Client: The target is an RCK N-terminal domain-containing protein, and the binder is a nanobody. Where do they meet?

Target sequence: MLIFGHPLINMQKFSHYKNIFIKTNVNCFDYNEQNIKSAKEEKVDFAIYVKNDDEVLLSNALGAKYILIEDENLAKIASKMAEFYMFDSKILFLLDNLENNLKKAYELSVDGVCLKSHIRQS

Starting nanobody: EVQLLESGGGEVQPGGSLRLSCAASGFTISTYIMSWYRQAPGKQREWVSIILSYGNTLYAESVKGRFTISRDNAKNTLYLQMSSLRAEDTAVYYCARSDFYGGGGRGGVKVYWGQGTLVTVKP

Structure prediction before any mutation:
């Protein structure tokens, strides 16, 4: 299981995208096809905050490195889709803290977790 | 009862076109993720195209630009328009509904299959 935001686990940095991509980071934004197109043209890593089934499937098809999910039910569905369609994208469940939440992430069968505090404002 | 009935297969010359149909009963196709699969002789069944719940479409790289998935909600029917057909497109084509919402946290994906329709592209 991937864990983003643990102080003893060294992982790639995540940044909220506003108007400039950070080449070394995973650039995070809501599902937006113009932003996806721009990220692909600049060859940067990106992650997408998804809100529904269509965005899960489209995000993987469009080359997101990570799919960021806050909703537990959507995360469960996304994990089933990722296994069934053999996603390259990794499903990350968003958490406020790690305390008592890792067991939930395992039960959802997500690829990992990401603390919201790991995603820096740009 | 969920039923899927494919039709429209047949023989075609290379570069030709066919339209496959899948009449659905027992459910409303516009509320589900619907797909076309194909299985060539001696090969594993493979995904060809998906139409998402809100109407967005996805295609396998091998068919992108040549095949178009669509649906007619009034007829409860899924379509696959195939053009620029090639010998490697020869396969039995299956309509499918994949359910990701059933079962508990460890429940599997349930797939409802049609019987298939054969498409043969002459060499």
């Amino acid at each position: 299981m991937l864990i983003f935001g643990h102080p003893l686990i060294n992982m790639q940095k995540f940044s909220h995208y506003k108007n400039i991509f950070i080449k070394t980071n995973v650039n995070c934004f809501d599902y937006n096809e113009q932003n996806i197109k721009s990220a692909k043209e600049e060859k940067v890593d990106f992650a997408i905050y998804v809100k529904n089934d269509d965005e899960v499937l489209l995000s993987n098809a469009l080359g997101a490195k990570y799919i960021l999910i806050e909703d537990e039910n959507l995360a469960k569905i996304a994990s089933k889709m990722a296994e069934f369609y053999m996603f390259d994208s990794k499903i990350l469940f968003l958490l406020d803290n790690l305390e008592n939440n890792l067991k939930k992430a395992y039960e959802l069968s997500v690829d990992g977790v990401c603390l919201k505090s790991h995603i820096r404002q740009s | 009862e969920v039923q899927l009935l494919e039709s429209g297969g047949g023989e075609v010359q290379p570069g030709g076109s066919l339209r496959l149909s899948c009449a659905a009963s027992g459910f409303t196709i516009s509320t589900y993720i619907m797909s076309w699969y194909r299985q060539a002789p001696g090969k594993q069944r493979e995904w060809v195209s998906i139409i998402l719940s809100y109407g967005n479409t996805l295609y396998a790289e091998s068919v992108k630009g040549r095949f178009t998935i669509s649906r007619d909600n009034a007829k409860n029917t899924l379509y696959l328009q195939m053009s620029s057909l090639r010998a490697e497109d020869t396969a039995v084509y299956y309509c499918a509904r994949s359910d990701f919402y059933g079962g508990g946290g460890r429940g599997g994906v349930k797939v409802y299959w049609g019987q298939g329709t054969l498409v043969t592209v002459k060499p």

Consultant: At a mostly helical site that includes target D54, L57, L58, K80, M81, F84 and Y85. All structures and outcomes here are computed rather than measured. Numbering runs sequentially along each chain, without an antibody scheme.

Client: Call the best design so far the parent. Binder I50, in CDR2, rests against target Y85. Is binding gained or reduced with I50M?

Consultant: Greatly reduced, by prediction. No reliable pose emerges; perhaps flexible methionine fits less well than branched isoleucine.

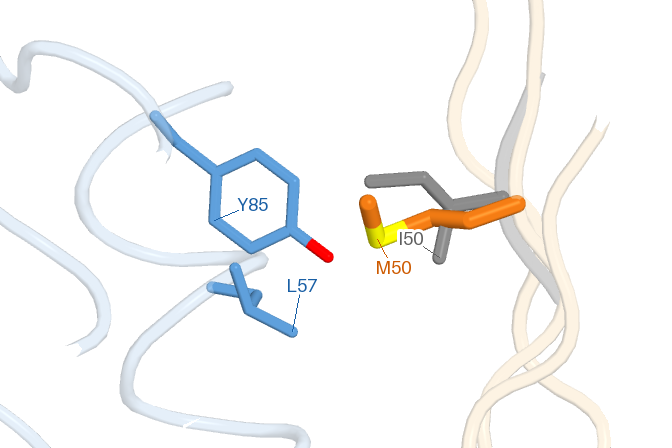
I50M overlaid on the parent's pose near target L57 and Y85, with the old side chain gray, the new orange and target residues blue. Dashes in these pictures mark polar contacts in a single prediction; only those that persist from model to model count as bonds in the text.

Client: In CDR3, Y101 hydrogen-bonds to target D53 and touches I77, G105 grazes target K76, and V109 meets target F84. Is binding preserved, improved or reduced following Y101F+G105T+V109F?

Consultant: Predicted binding is reduced, with no dependable pose. Losing the tyrosine hydroxyl may matter, but the replacements can't be judged separately.

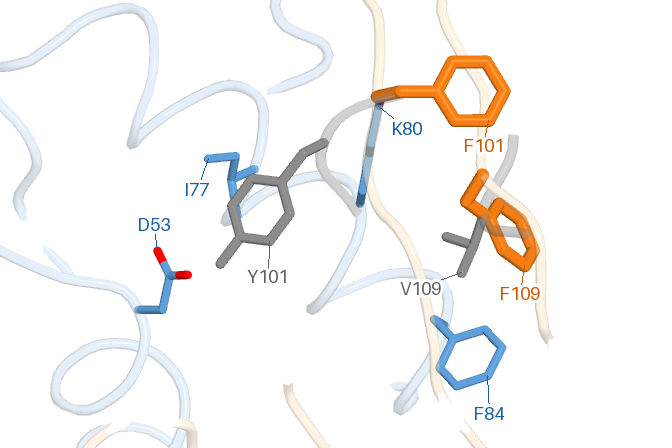
V109F and Y101F overlaid near target D53, I77 and F84.

Client: Binder Y54 lies against target D54, with a backbone hydrogen bond to it, and binder V111 touches target F84. Would you keep or drop Y54S+Y101L+V111T, which also alters the contact with target D53?

Consultant: Drop it; modelled binding suffers. Its placement is uncertain, and removing aromatic rings while making V111 polar could cost hydrophobic contact.

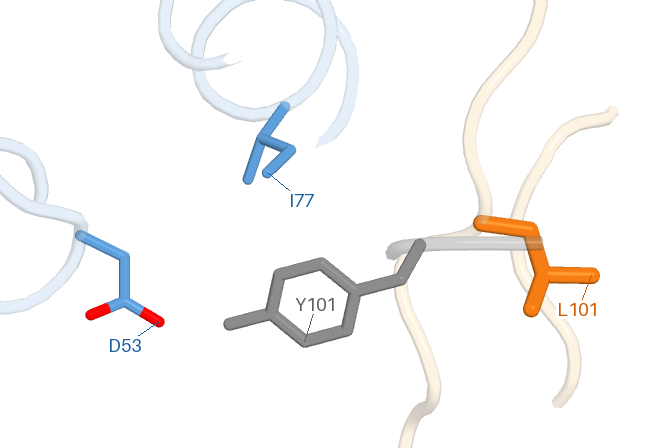
Y101L beside target D53 and I77.

Client: Binder F100 nestles among target K80, M81, F84 and Y85, and binder G104's backbone bonds to target K76. Does I50L+F100H+G104E, also changing I50's contact with target Y85, compromise recognition?

Consultant: Yes, predicted recognition is badly compromised, leaving no trustworthy pose. Polar histidine may suit that greasy patch poorly, though the other replacements could contribute.

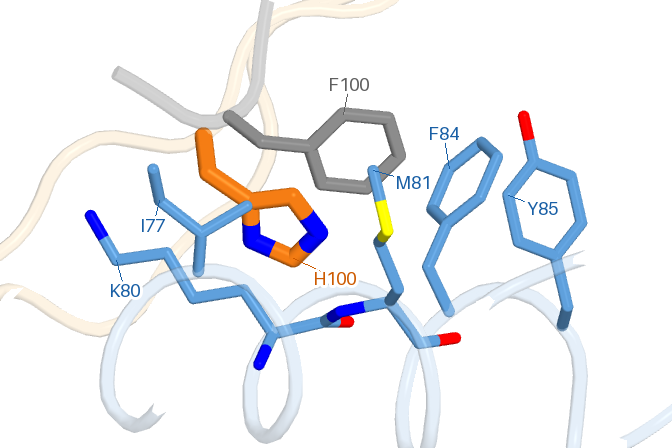
F100H overlaid among target K80, M81, F84 and Y85.

Client: Binder L52, in CDR2, touches target D54, L57 and L58. L52Y: good idea or bad idea for binding?

Consultant: Neither, really. Predicted binding holds about steady, so the parent stays. The pose differs, with tyrosine against target D53, L74 and I77 and hydrogen-bonded to L74's backbone. That doesn't show that tyrosine fits the original spot.

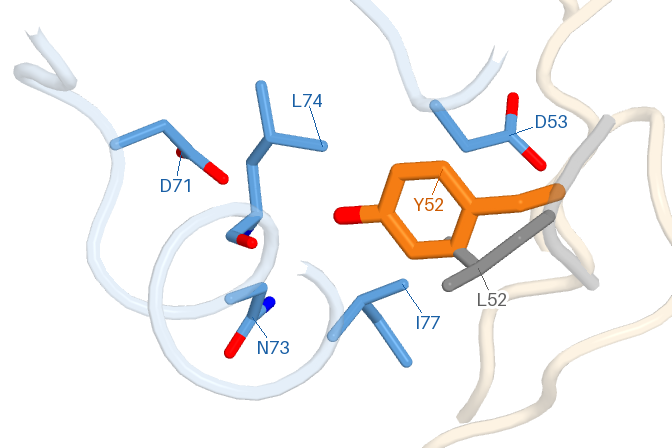
L52Y near target D53, L74 and I77, with the parent laid onto the new pose.

Client: L52N+Y54H+G105H changes those CDR2 contacts around target D54 and the glycine skimming target K76. Is this candidate stronger or weaker than the parent?

Consultant: Much weaker, as modelled, and without a settled pose. Asparagine probably covers the target's leucines poorly, but its effect isn't isolated.

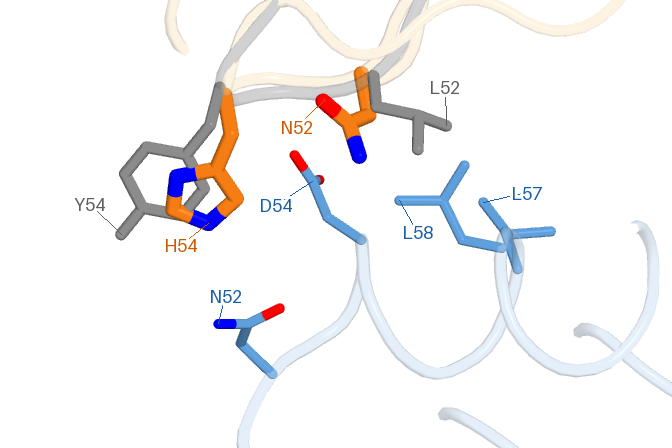
L52N and Y54H overlaid near target N52, D54, L57 and L58.

Client: Binder G103, in CDR3, only brushes target K76. Is binding gained or reduced with G103R?

Consultant: Sharply reduced in the prediction. No convincing pose forms; a bulky positive side chain might crowd the loop or repel that lysine.

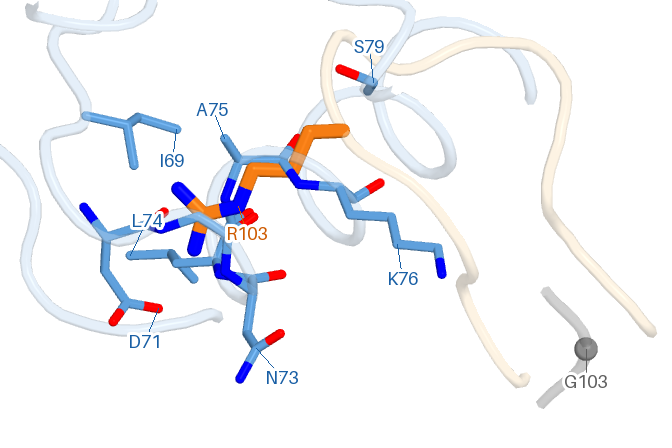
G103R overlaid near target E72, N73 and K76.

Client: Binder S53, in CDR2, bonds to target D54 through its backbone. Is binding preserved, improved or reduced following S53Y?

Consultant: Expected binding is greatly reduced, and the pose is unresolved. Tyrosine has the same backbone, but its ring may lack room here.

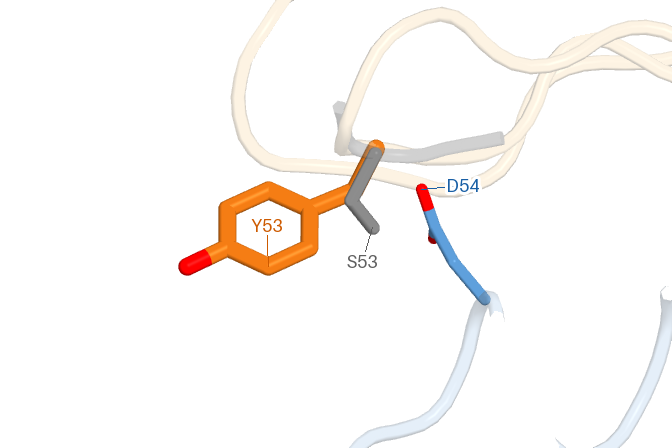
S53Y overlaid beside target D54.

Client: Binder S98, early in CDR3, hardly reaches target F84 and Y85. Would you keep S98T or drop it?

Consultant: Keep it; predicted binding improves greatly, making this the parent. T98 sits against target F84, so its added methyl plausibly fills a small gap. Meanwhile, binder Y37 leaves F84, and binder Y101 loses its hydrogen bond to target D53 and its contact with I77.

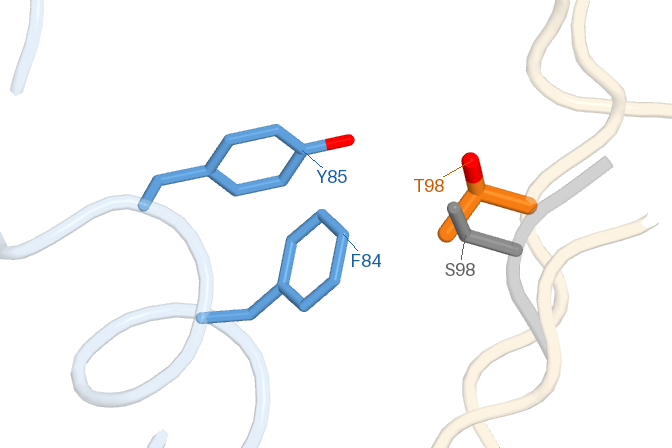
S98T beside target F84 and Y85.

Client: With binder T98 now against target F84, does T98H compromise recognition?

Consultant: Yes, severely, by prediction. Yet histidine touches target F84 and Y85 and hydrogen-bonds to Y85. Binder S53 and N56 also gain hydrogen bonds to target D53 and D54, respectively, and binder Y54 reaches target N52. The contacts don't explain the loss.

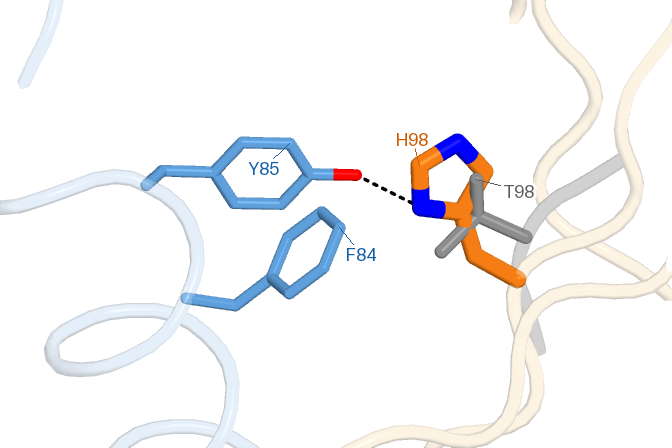
T98H beside target F84 and Y85.

Client: Binder L58 touches target A61, binder F100 occupies the patch around target M81, and binder G104 now just skims target K76. L58I+F100E+G104Q: good idea or bad?

Consultant: Bad idea; computed binding drops steeply, with no reliable placement. I suspect the charge at position 100, though this candidate can't single it out.

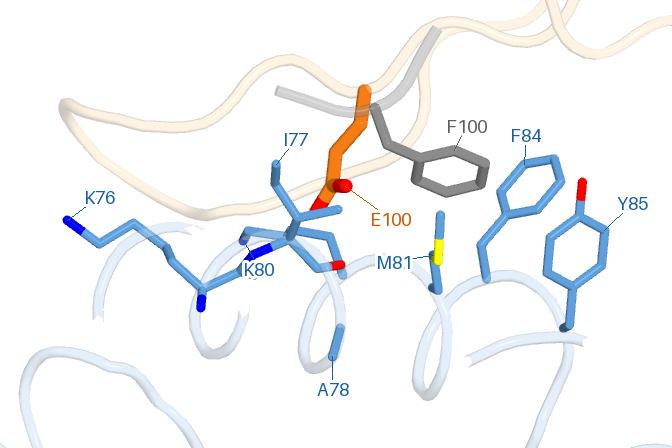
F100E overlaid near target K80, M81, F84 and Y85.

Client: Take F100E alone, replacing the ring that meets target K80, M81, F84 and Y85. Stronger or weaker than the parent?

Consultant: Far weaker in the model, again without a credible pose, so this replacement does enough harm alone. Burying a carboxylate among nonpolar groups is probably costly, even with a lysine nearby.

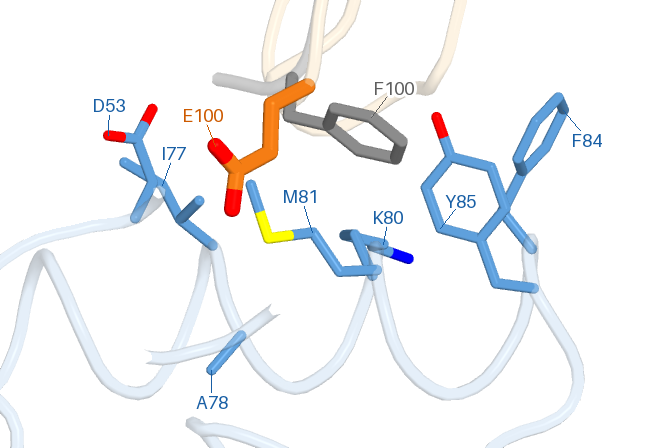
F100E overlaid among target I77, K80, M81, F84 and Y85.

Client: Binder G107 and G108 graze target K80, which binder F100 also contacts. Is binding gained or reduced with F100I+G107D+G108Y?

Consultant: Heavily reduced, as predicted, with no clear pose. Isoleucine is hydrophobic but may not substitute for a flat ring; losing the glycines could also restrict the loop.

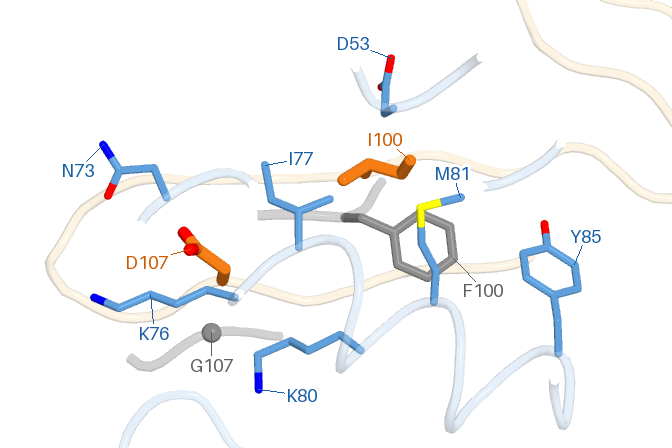
F100I and G107D near target K76, K80, M81 and Y85.

Client: Binder I33, in CDR1, lightly touches target L57, M81 and Y85. Binder G103 now makes a backbone hydrogen bond to target N73, and binder R106 brushes target K76. Is binding preserved, improved or reduced following I33L+G103T+R106D?

Consultant: Improved, by prediction, and this becomes the parent. L33 settles against target L57, T103 only grazes target N73, and D106 skims target K80, while binder I50 loses its contact with target Y85. Better leucine fit or a more favorable charge near the lysines may help, but no replacement can take sole credit.

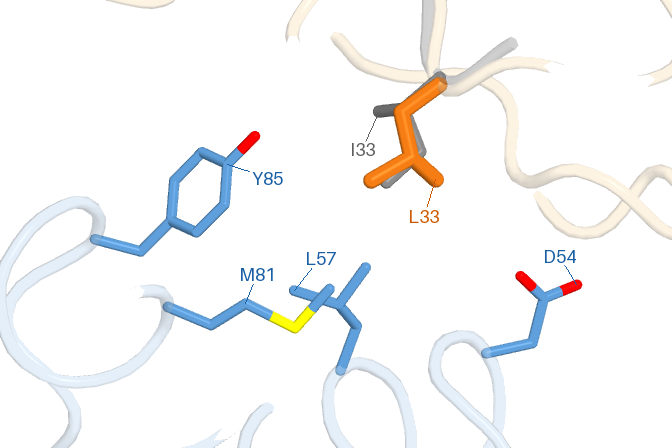
I33L near target D54, L57, M81 and Y85.

Client: Binder L33 now leans on target L57. Would you keep L33Y or drop it?

Consultant: Drop it; expected binding suffers badly. Tyrosine still meets L57 and hydrogen-bonds to target D54, and binder Y37 regains target F84. However, binder S53 loses its backbone bond to D54, suggesting that the larger ring displaces CDR2.

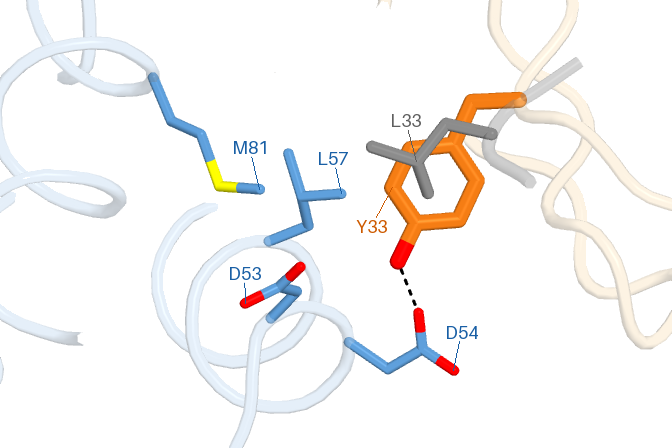
L33Y near target D53, D54, L57 and M81.

Client: Binder F100 still sits among target K80, M81, F84 and Y85. Does F100E compromise recognition in this parent?

Consultant: Yes, modelled recognition is severely compromised, with no dependable pose. The patch apparently still needs a nonpolar partner.

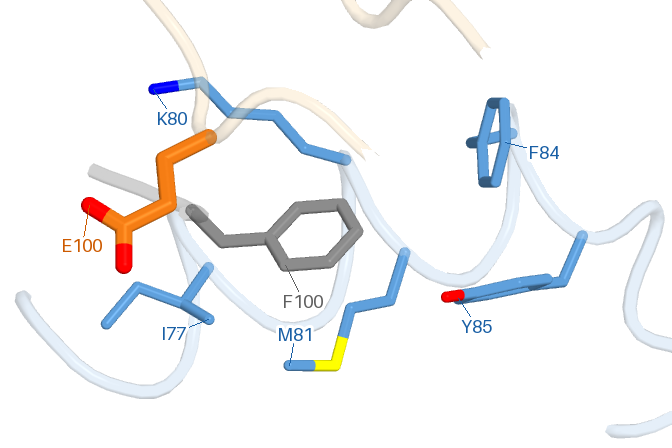
F100E beside target K80, M81, F84 and Y85.

Client: Which candidate comes out best overall?

Consultant: The one carrying I33L+S98T+G103T+R106D. Its predicted binding is far better than the start's, with moderate confidence in the interface.

Its sequence: EVQLLESGGGEVQPGGSLRLSCAASGFTISTYLMSWYRQAPGKQREWVSIILSYGNTLYAESVKGRFTISRDNAKNTLYLQMSSLRAEDTAVYYCARTDFYGTGGDGGVKVYWGQGTLVTVKP

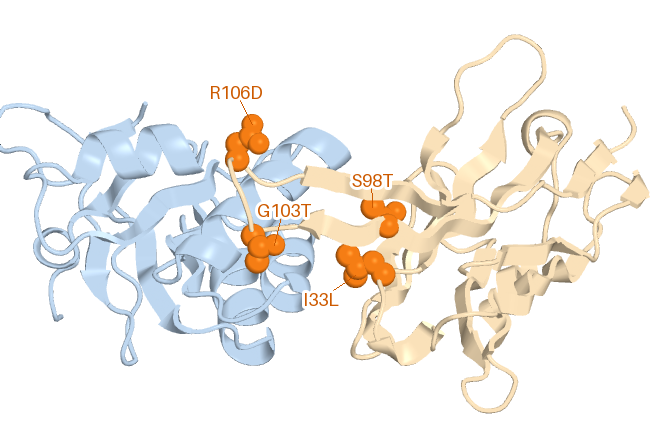
The whole final complex, target pale blue and binder pale orange, with side chains that differ from the start as orange spheres.

Client: So what does this target want from a binder?

Consultant: The predictions favor hydrophobic cover on two patches. In CDR3, phenylalanine at 100 meets target K80, M81, F84 and Y85, while compact T98, V109 and V111 gather around F84. On the other patch, binder leucines 33, 52 and 58, along with N56, cover target L57, L58 and A61. Backbone hydrogen bonds tie binder S53 and Y54 to target D54, and binder G105 to target K76.

They disfavor glutamate at binder position 100, tyrosine at 33 or 53, histidine at 98, methionine at 50 and arginine at 103. Small refinements of fit look more promising than larger side chains, even ones that add hydrogen bonds.